A minibinder against a Tsukamurella pyridoxamine 5'-phosphate oxidase family protein

The target is a pyridoxamine 5'-phosphate oxidase family protein from Tsukamurella, possibly a single domain of it. Its binding site lies mostly on strands, where valines are interspersed with charged side chains. The binder is an 83-residue minibinder. All structures and effects described here come from computation, and none from experiment.

Target sequence: MTARSRVLPAYEAWKHLRGTTIGRIVTTAPDGTVDVFPVSYTVHDGEILIPTRLGTKLRDLATHPETVFEADGSDPTAQCVWSVVVRARARIHPNPAELRHAEKVHLEPLVDLSANQLVVLVPTSVSGREYRTR

Starting binder: DDEDEDEDEDEDEEEEEEELEAEVDRLLRELRRAKRRGDPQRLMDAAVELIIAFRIYGALNGVPPDDALYQFLNRDLRVHAAQ

Co-folded model of the target and the binder:
Amino acid sequence: MTARSRVLPAYEAWKHLRGTTIGRIVTTAPDGTVDVFPVSYTVHDGEILIPTRLGTKLRDLATHPETVFEADGSDPTAQCVWSVVVRARARIHPNPAELRHAEKVHLEPLVDLSANQLVVLVPTSVSGREYRTR
Amino acid sequence: DDEDEDEDEDEDEEEEEEELEAEVDRLLRELRRAKRRGDPQRLMDAAVELIIAFRIYGALNGVPPDDALYQFLNRDLRVHAAQ
């Protein structure tokens, strides 16, 4: 029973996303299964920037760009836990402003690898929920 | 002694674990159905709900997700570890 939860308005969901740096991206593999990747990220101009390397994540996104991003966290002051789901379409060719922003905020992958790429998630929907801890 | 609070928390945790188990079972059935039907959007939706259920349940109960939890999900998804 989730009687202790509420749906967040979009501005509050985005505020949560701007306040944290780690989330998960859920991708469709070419064989039709689902991959789940923990990622670092930042929010820029209503989009989500994710550093990535060549590999399974990039392959999935290149072949099936419809993806879902999830982040969650806790706010002890408000005594709540929150989650935000962003349904998005991935763009694997960032523009120069996105590259400059990622560099400016020191957006680094969870693993420090030499050949990094930047993926941009263009949202199609944002939903958030907040749960009371007591 | 001071076990009354622990007993109440144990009963609440047991009820929450039963609700989580039921929700996870439902989501696993949805996930497997989506796999059989070849419906990638529904597969993704179920996967996302499973991730949320595990992460939020852990957070509400002070149990952070760990490798064992993610290995449970790997029976039906490919969950990659952070490094």

Initially, the binder's second helix lies across the target's V26, V36, V68, V81 and V85, flanked by salt bridges from binder D45 to target R87 and from binder R55 to target D72. A short binder strand, residues 78 to 80, pairs with the target's backbone at V34 and V36. Each candidate makes one swap in the best design so far and is compared with it.

I52A probably impairs binding. In the second helix, isoleucine rests against the target's V85, whereas alanine meets E70 instead. A lone methyl group presumably cannot replace the larger hydrophobic surface, and isoleucine stays.

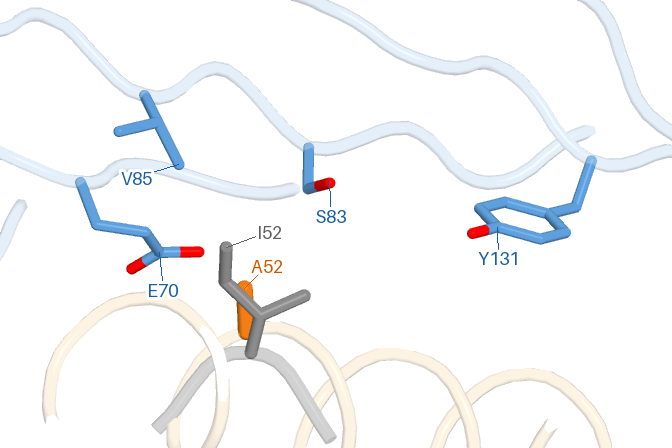
I52A beside target E70, S83, V85 and Y131, with the old side chain gray, the new one orange and target residues blue. Dashes in these pictures mark polar contacts in a single prediction; the text follows the consensus of the predictions, so the two can differ.

I'd call A82F neutral for predicted binding. Alanine, in the binder's tail, touches the target's P38, and the phenyl ring also reaches I22 and L110. The wider hydrophobic contact brings no evident benefit, so the swap is dropped.

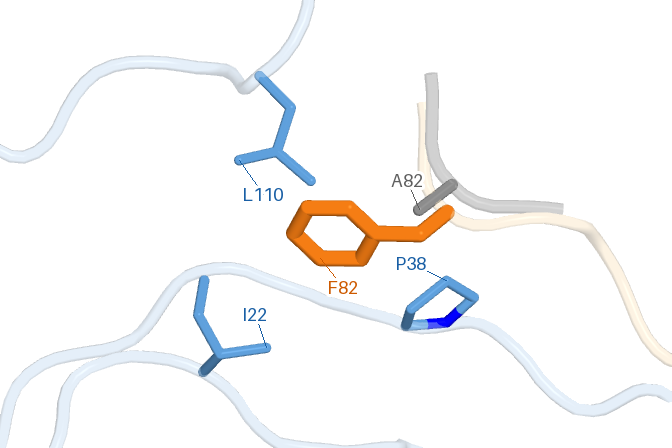
A82F with target I22, P38 and L110.

Grafting L60M onto the best design so far leaves its modelled grip about the same. Leucine, late in the second helix, lies against the target's V81 and T133, while methionine keeps V81 and trades T133 for Y131. Either hydrophobic chain seems to serve, and leucine remains.

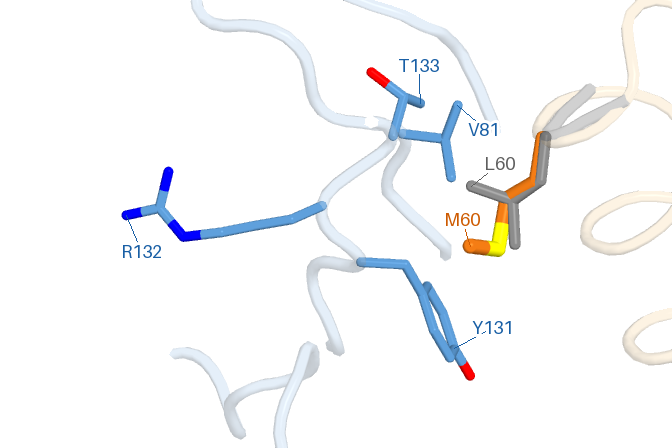
L60M with target V81, Y131, R132 and T133.

R55T pushes predicted binding downward. This helix arginine forms a salt bridge with the target's D72, despite lying near the similarly positive R24. Threonine offers D72 only an uncharged hydrogen bond, and binder L60 loses touch with target V81 and T133. Arginine's charge and reach appear to outweigh any repulsion, and it is retained.

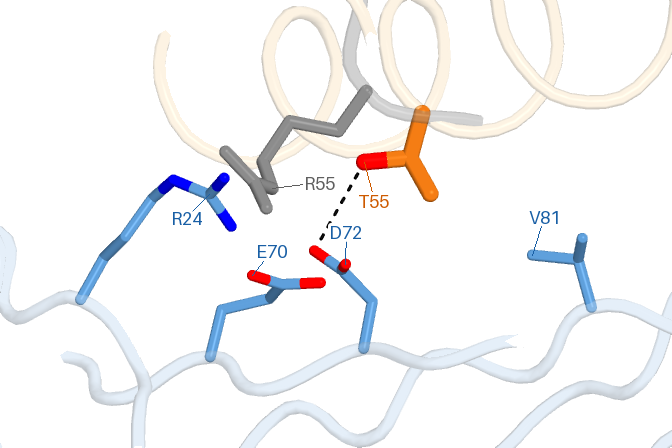
R55T with target R24, E70, D72 and V81.

With A81P included, the binder is expected to track the best design so far closely. Both residues merely graze the target's P38 from just beyond the binder's strand. Proline's rigidity seems to add little here and is not adopted.

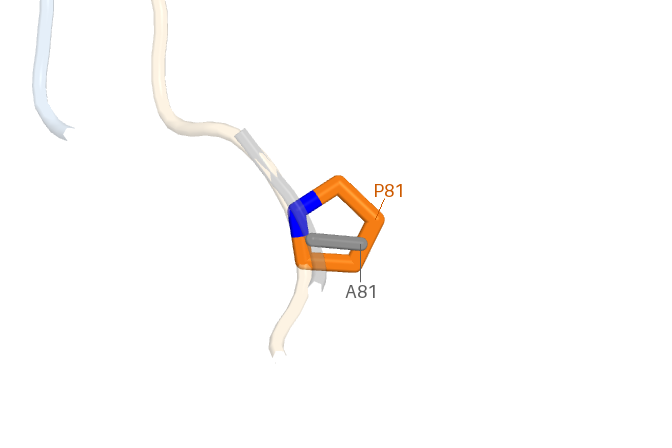
A81P, with no target residue close enough to draw.

As a result of R78Y, predicted affinity is lost. The strand arginine forms salt bridges with the target's D31 and D35 and a hydrogen bond with T33. Tyrosine loses these, along with the backbone pairing to target V34, keeping only that to V36. A neutral ring probably suits this acidic patch poorly, so arginine stays.

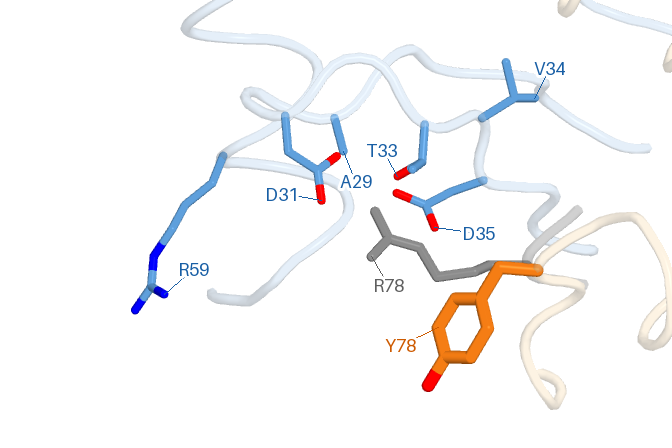
R78Y with target A29, D31, T33, V34, D35 and R59.

A82V probably makes no difference to binding. Valine keeps alanine's contact with the target's P38 and adds L110. As with phenylalanine, extra bulk in the tail goes unrewarded, and alanine remains.

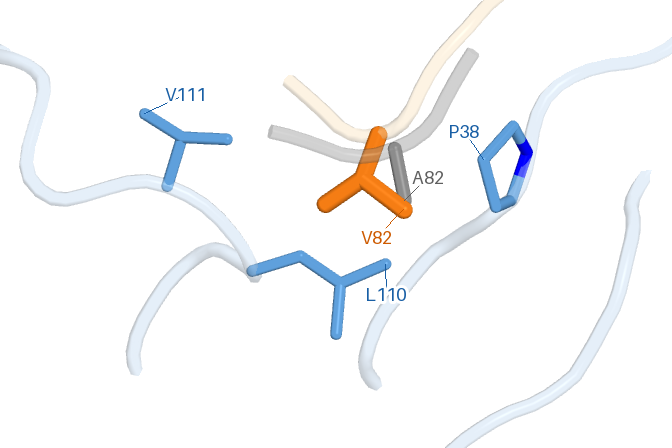
A82V with target P38, L110 and V111.

I'd call L43I a loser for predicted binding. Leucine, early in the second helix, spans the target's T33 and V34, but isoleucine reaches only V34. Binder R78 also loses its polar links to target D31 and T33. Branching closer to the backbone may unsettle this corner, and leucine is kept.

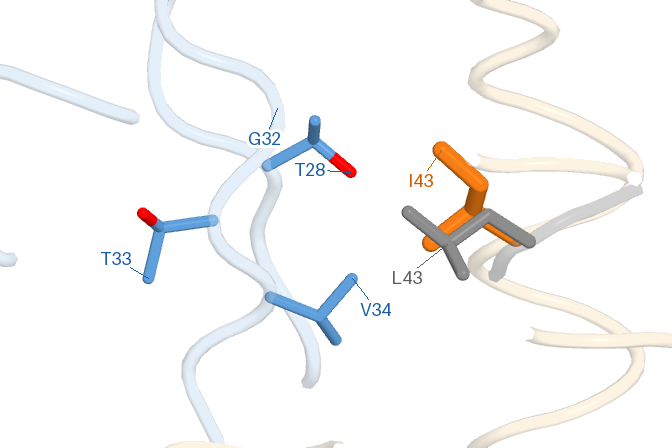
L43I with target T28, G32, T33 and V34.

Adding E9Q leaves the computed grip essentially unchanged. Neither residue, in the acidic first helix, holds a lasting contact with the target, which may be why removing the charge matters little. The swap is set aside.

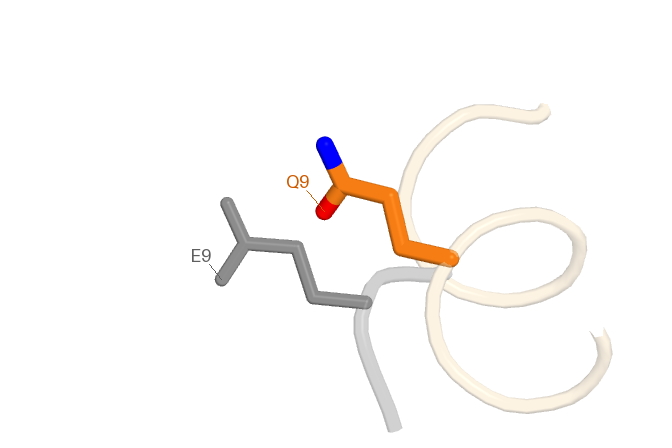
E9Q, with the old binder laid onto the new pose and no target residue close enough to draw.

D67E pushes predicted binding upward. Neither acid, in the third helix, engages the target consistently. Elsewhere, binder P40 gains target T28 and binder V48 and I52 gain E70, while other contacts lapse, including that of I52 with target V85. Glutamate generally favors helices more than aspartate and may act indirectly, but the contacts do not settle the cause. This candidate becomes the best design so far.

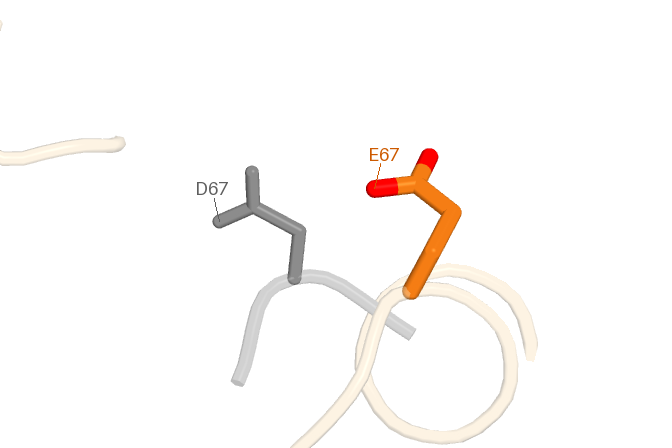
D67E, with no target residue close enough to draw.

With I56N, the binder is expected to fall far short of the best design so far. Both side chains meet the target's Y131 from the second helix, but asparagine puts a polar amide in place of a branched hydrocarbon, and binder L60 loses target V81. The fit to this surface probably suffers, and isoleucine stays.

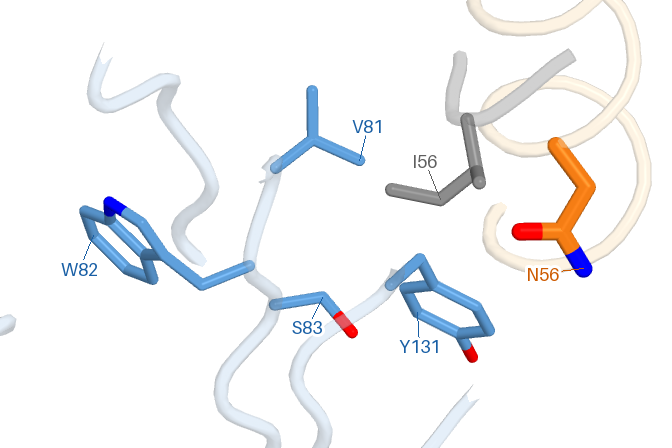
I56N with target V81, W82, S83 and Y131.

As a result of P40R, predicted affinity is gained. Proline, near the start of the second helix, touches the target's T28. Arginine keeps that contact and extends to H64, while binder M44 also gains T28 and binder V48 loses target V85. No new salt bridge appears, so longer reach is a plausible explanation. The swap is carried forward alongside D67E.

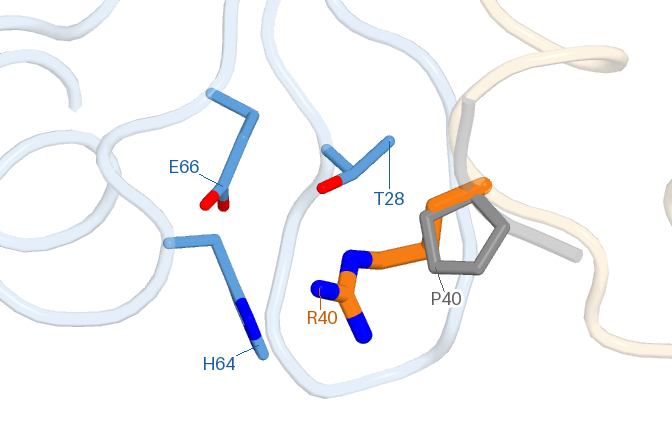
P40R with target T28, H64 and E66.

L77V probably weakens binding. Both residues touch the target's V34 from the loop before the binder's strand, but with valine, binder V79 loses target V36. The shorter side chain may support the strand less well, so leucine is retained.

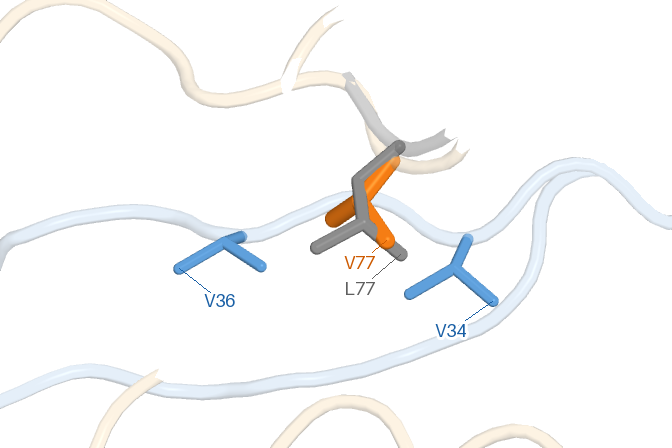
L77V with target V34 and V36.

I'd call I56L a heavy loser for predicted binding. Isoleucine now touches the target's M1 and Y131. Leucine keeps Y131 but exchanges M1 for V81, and binder I52 loses target S83. These modest shifts hardly explain so large a drop. Since asparagine also fares badly, the position seems to need isoleucine's particular shape as well as its hydrophobicity, and it stays unchanged.

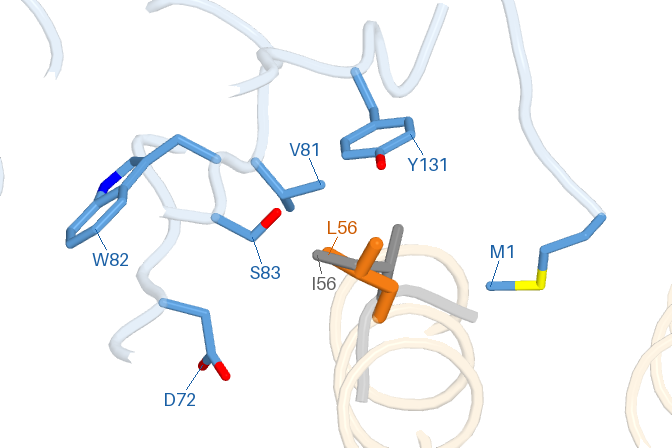
I56L with target M1, D72, V81, W82, S83 and Y131.

Grafting D12Q onto the best design so far scarcely alters its modelled grip. Neither side chain finds a regular partner on the target from this spot in the first helix, and aspartate remains.

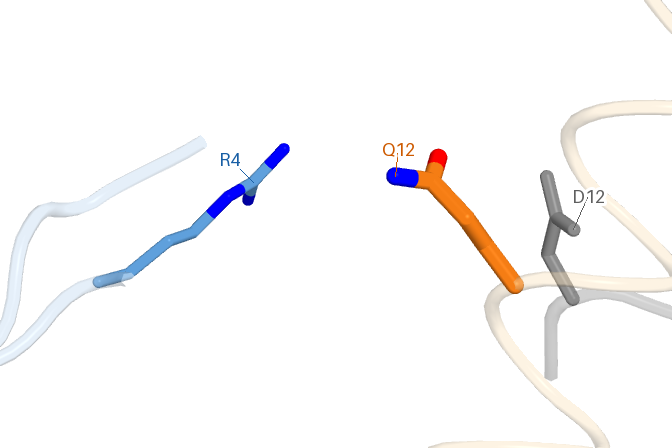
D12Q with target R4.

H80K pushes predicted binding sharply downward. Histidine, on the binder's strand, hydrogen-bonds to the target's D35 and leans against F37. Lysine still touches both and keeps the backbone pairing with target V36, but loses the hydrogen bond to D35 and forms no salt bridge in return. A compact ring with a well-placed polar group seems to suit this site better than a flexible cation, so histidine is kept.

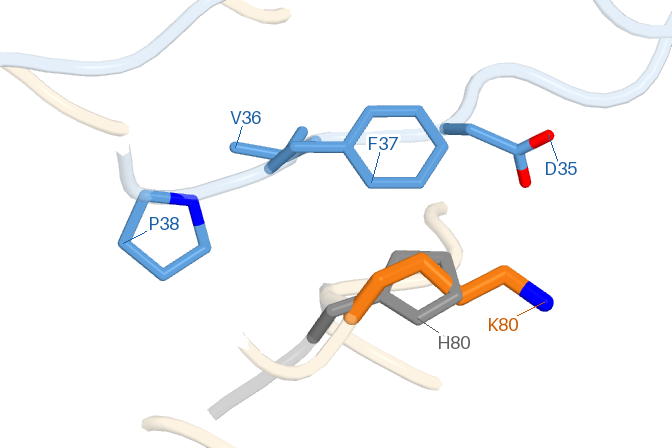
H80K with target D35, V36, F37 and P38.

With E16L included, the binder is expected to underperform the best design so far. Glutamate, in the first helix, has no persistent target partner, and leucine only brushes the target's R4. Binder M44, V48 and I52 lose target E66, E70 and S83 respectively, while other contacts form. The cause is unclear from these changes, and the swap is dropped.

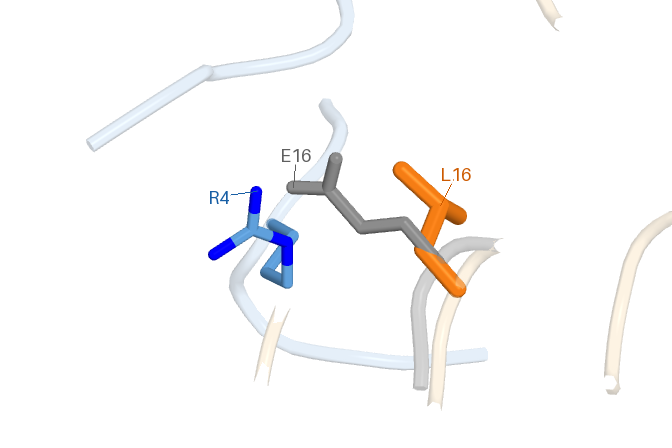
E16L with target R4, the old binder laid onto the new pose.

As a result of D1H, predicted affinity is neither gained nor lost to any clear degree. The binder's first residue stays free of the target in either form, and aspartate remains.

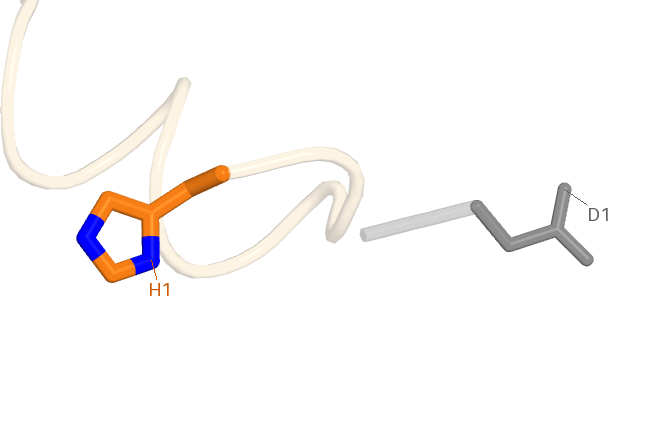
D1H, with the old binder laid onto the new pose and no target residue close enough to draw.

The best design overall is P40R + D67E. It is predicted to bind better than the starting design, and its interface is modelled with confidence.

Final binder: DDEDEDEDEDEDEEEEEEELEAEVDRLLRELRRAKRRGDRQRLMDAAVELIIAFRIYGALNGVPPDEALYQFLNRDLRVHAAQ

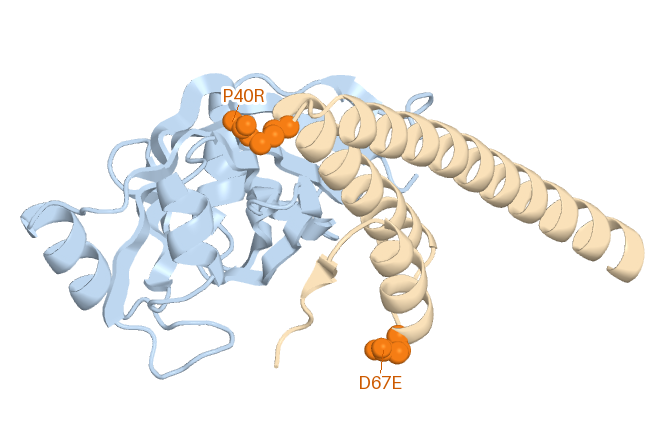
The final complex, with the target pale blue, the binder pale orange and side chains that differ from the start as orange spheres.

The predictions favor a binder that lays a closely fitted hydrophobic helix across the target's strands and pairs a strand of its own with target V34 and V36. On the helix, they favor leucine at 43, isoleucine at 52 and especially isoleucine at 56, against the target's Y131, while position 60 accepts leucine or methionine. Binder M44, D45, V48, I51 and V79 also sit in the interface, though none was varied.

The preferred polar partners are binder R55 for the target's D72, and binder R78 and H80 for its D35. Arginine at 40, reaching target T28 and H64, is favored over proline, and glutamate at 67 over aspartate, apparently indirectly. The changes to avoid are shortening the hydrophobic side chains at 52 and 77, altering the branching at 43 and 56, neutralizing the arginines at 55 and 78, and placing asparagine at 56, lysine at 80 or leucine at 16. Extra hydrophobic bulk at 82 offers no predicted gain.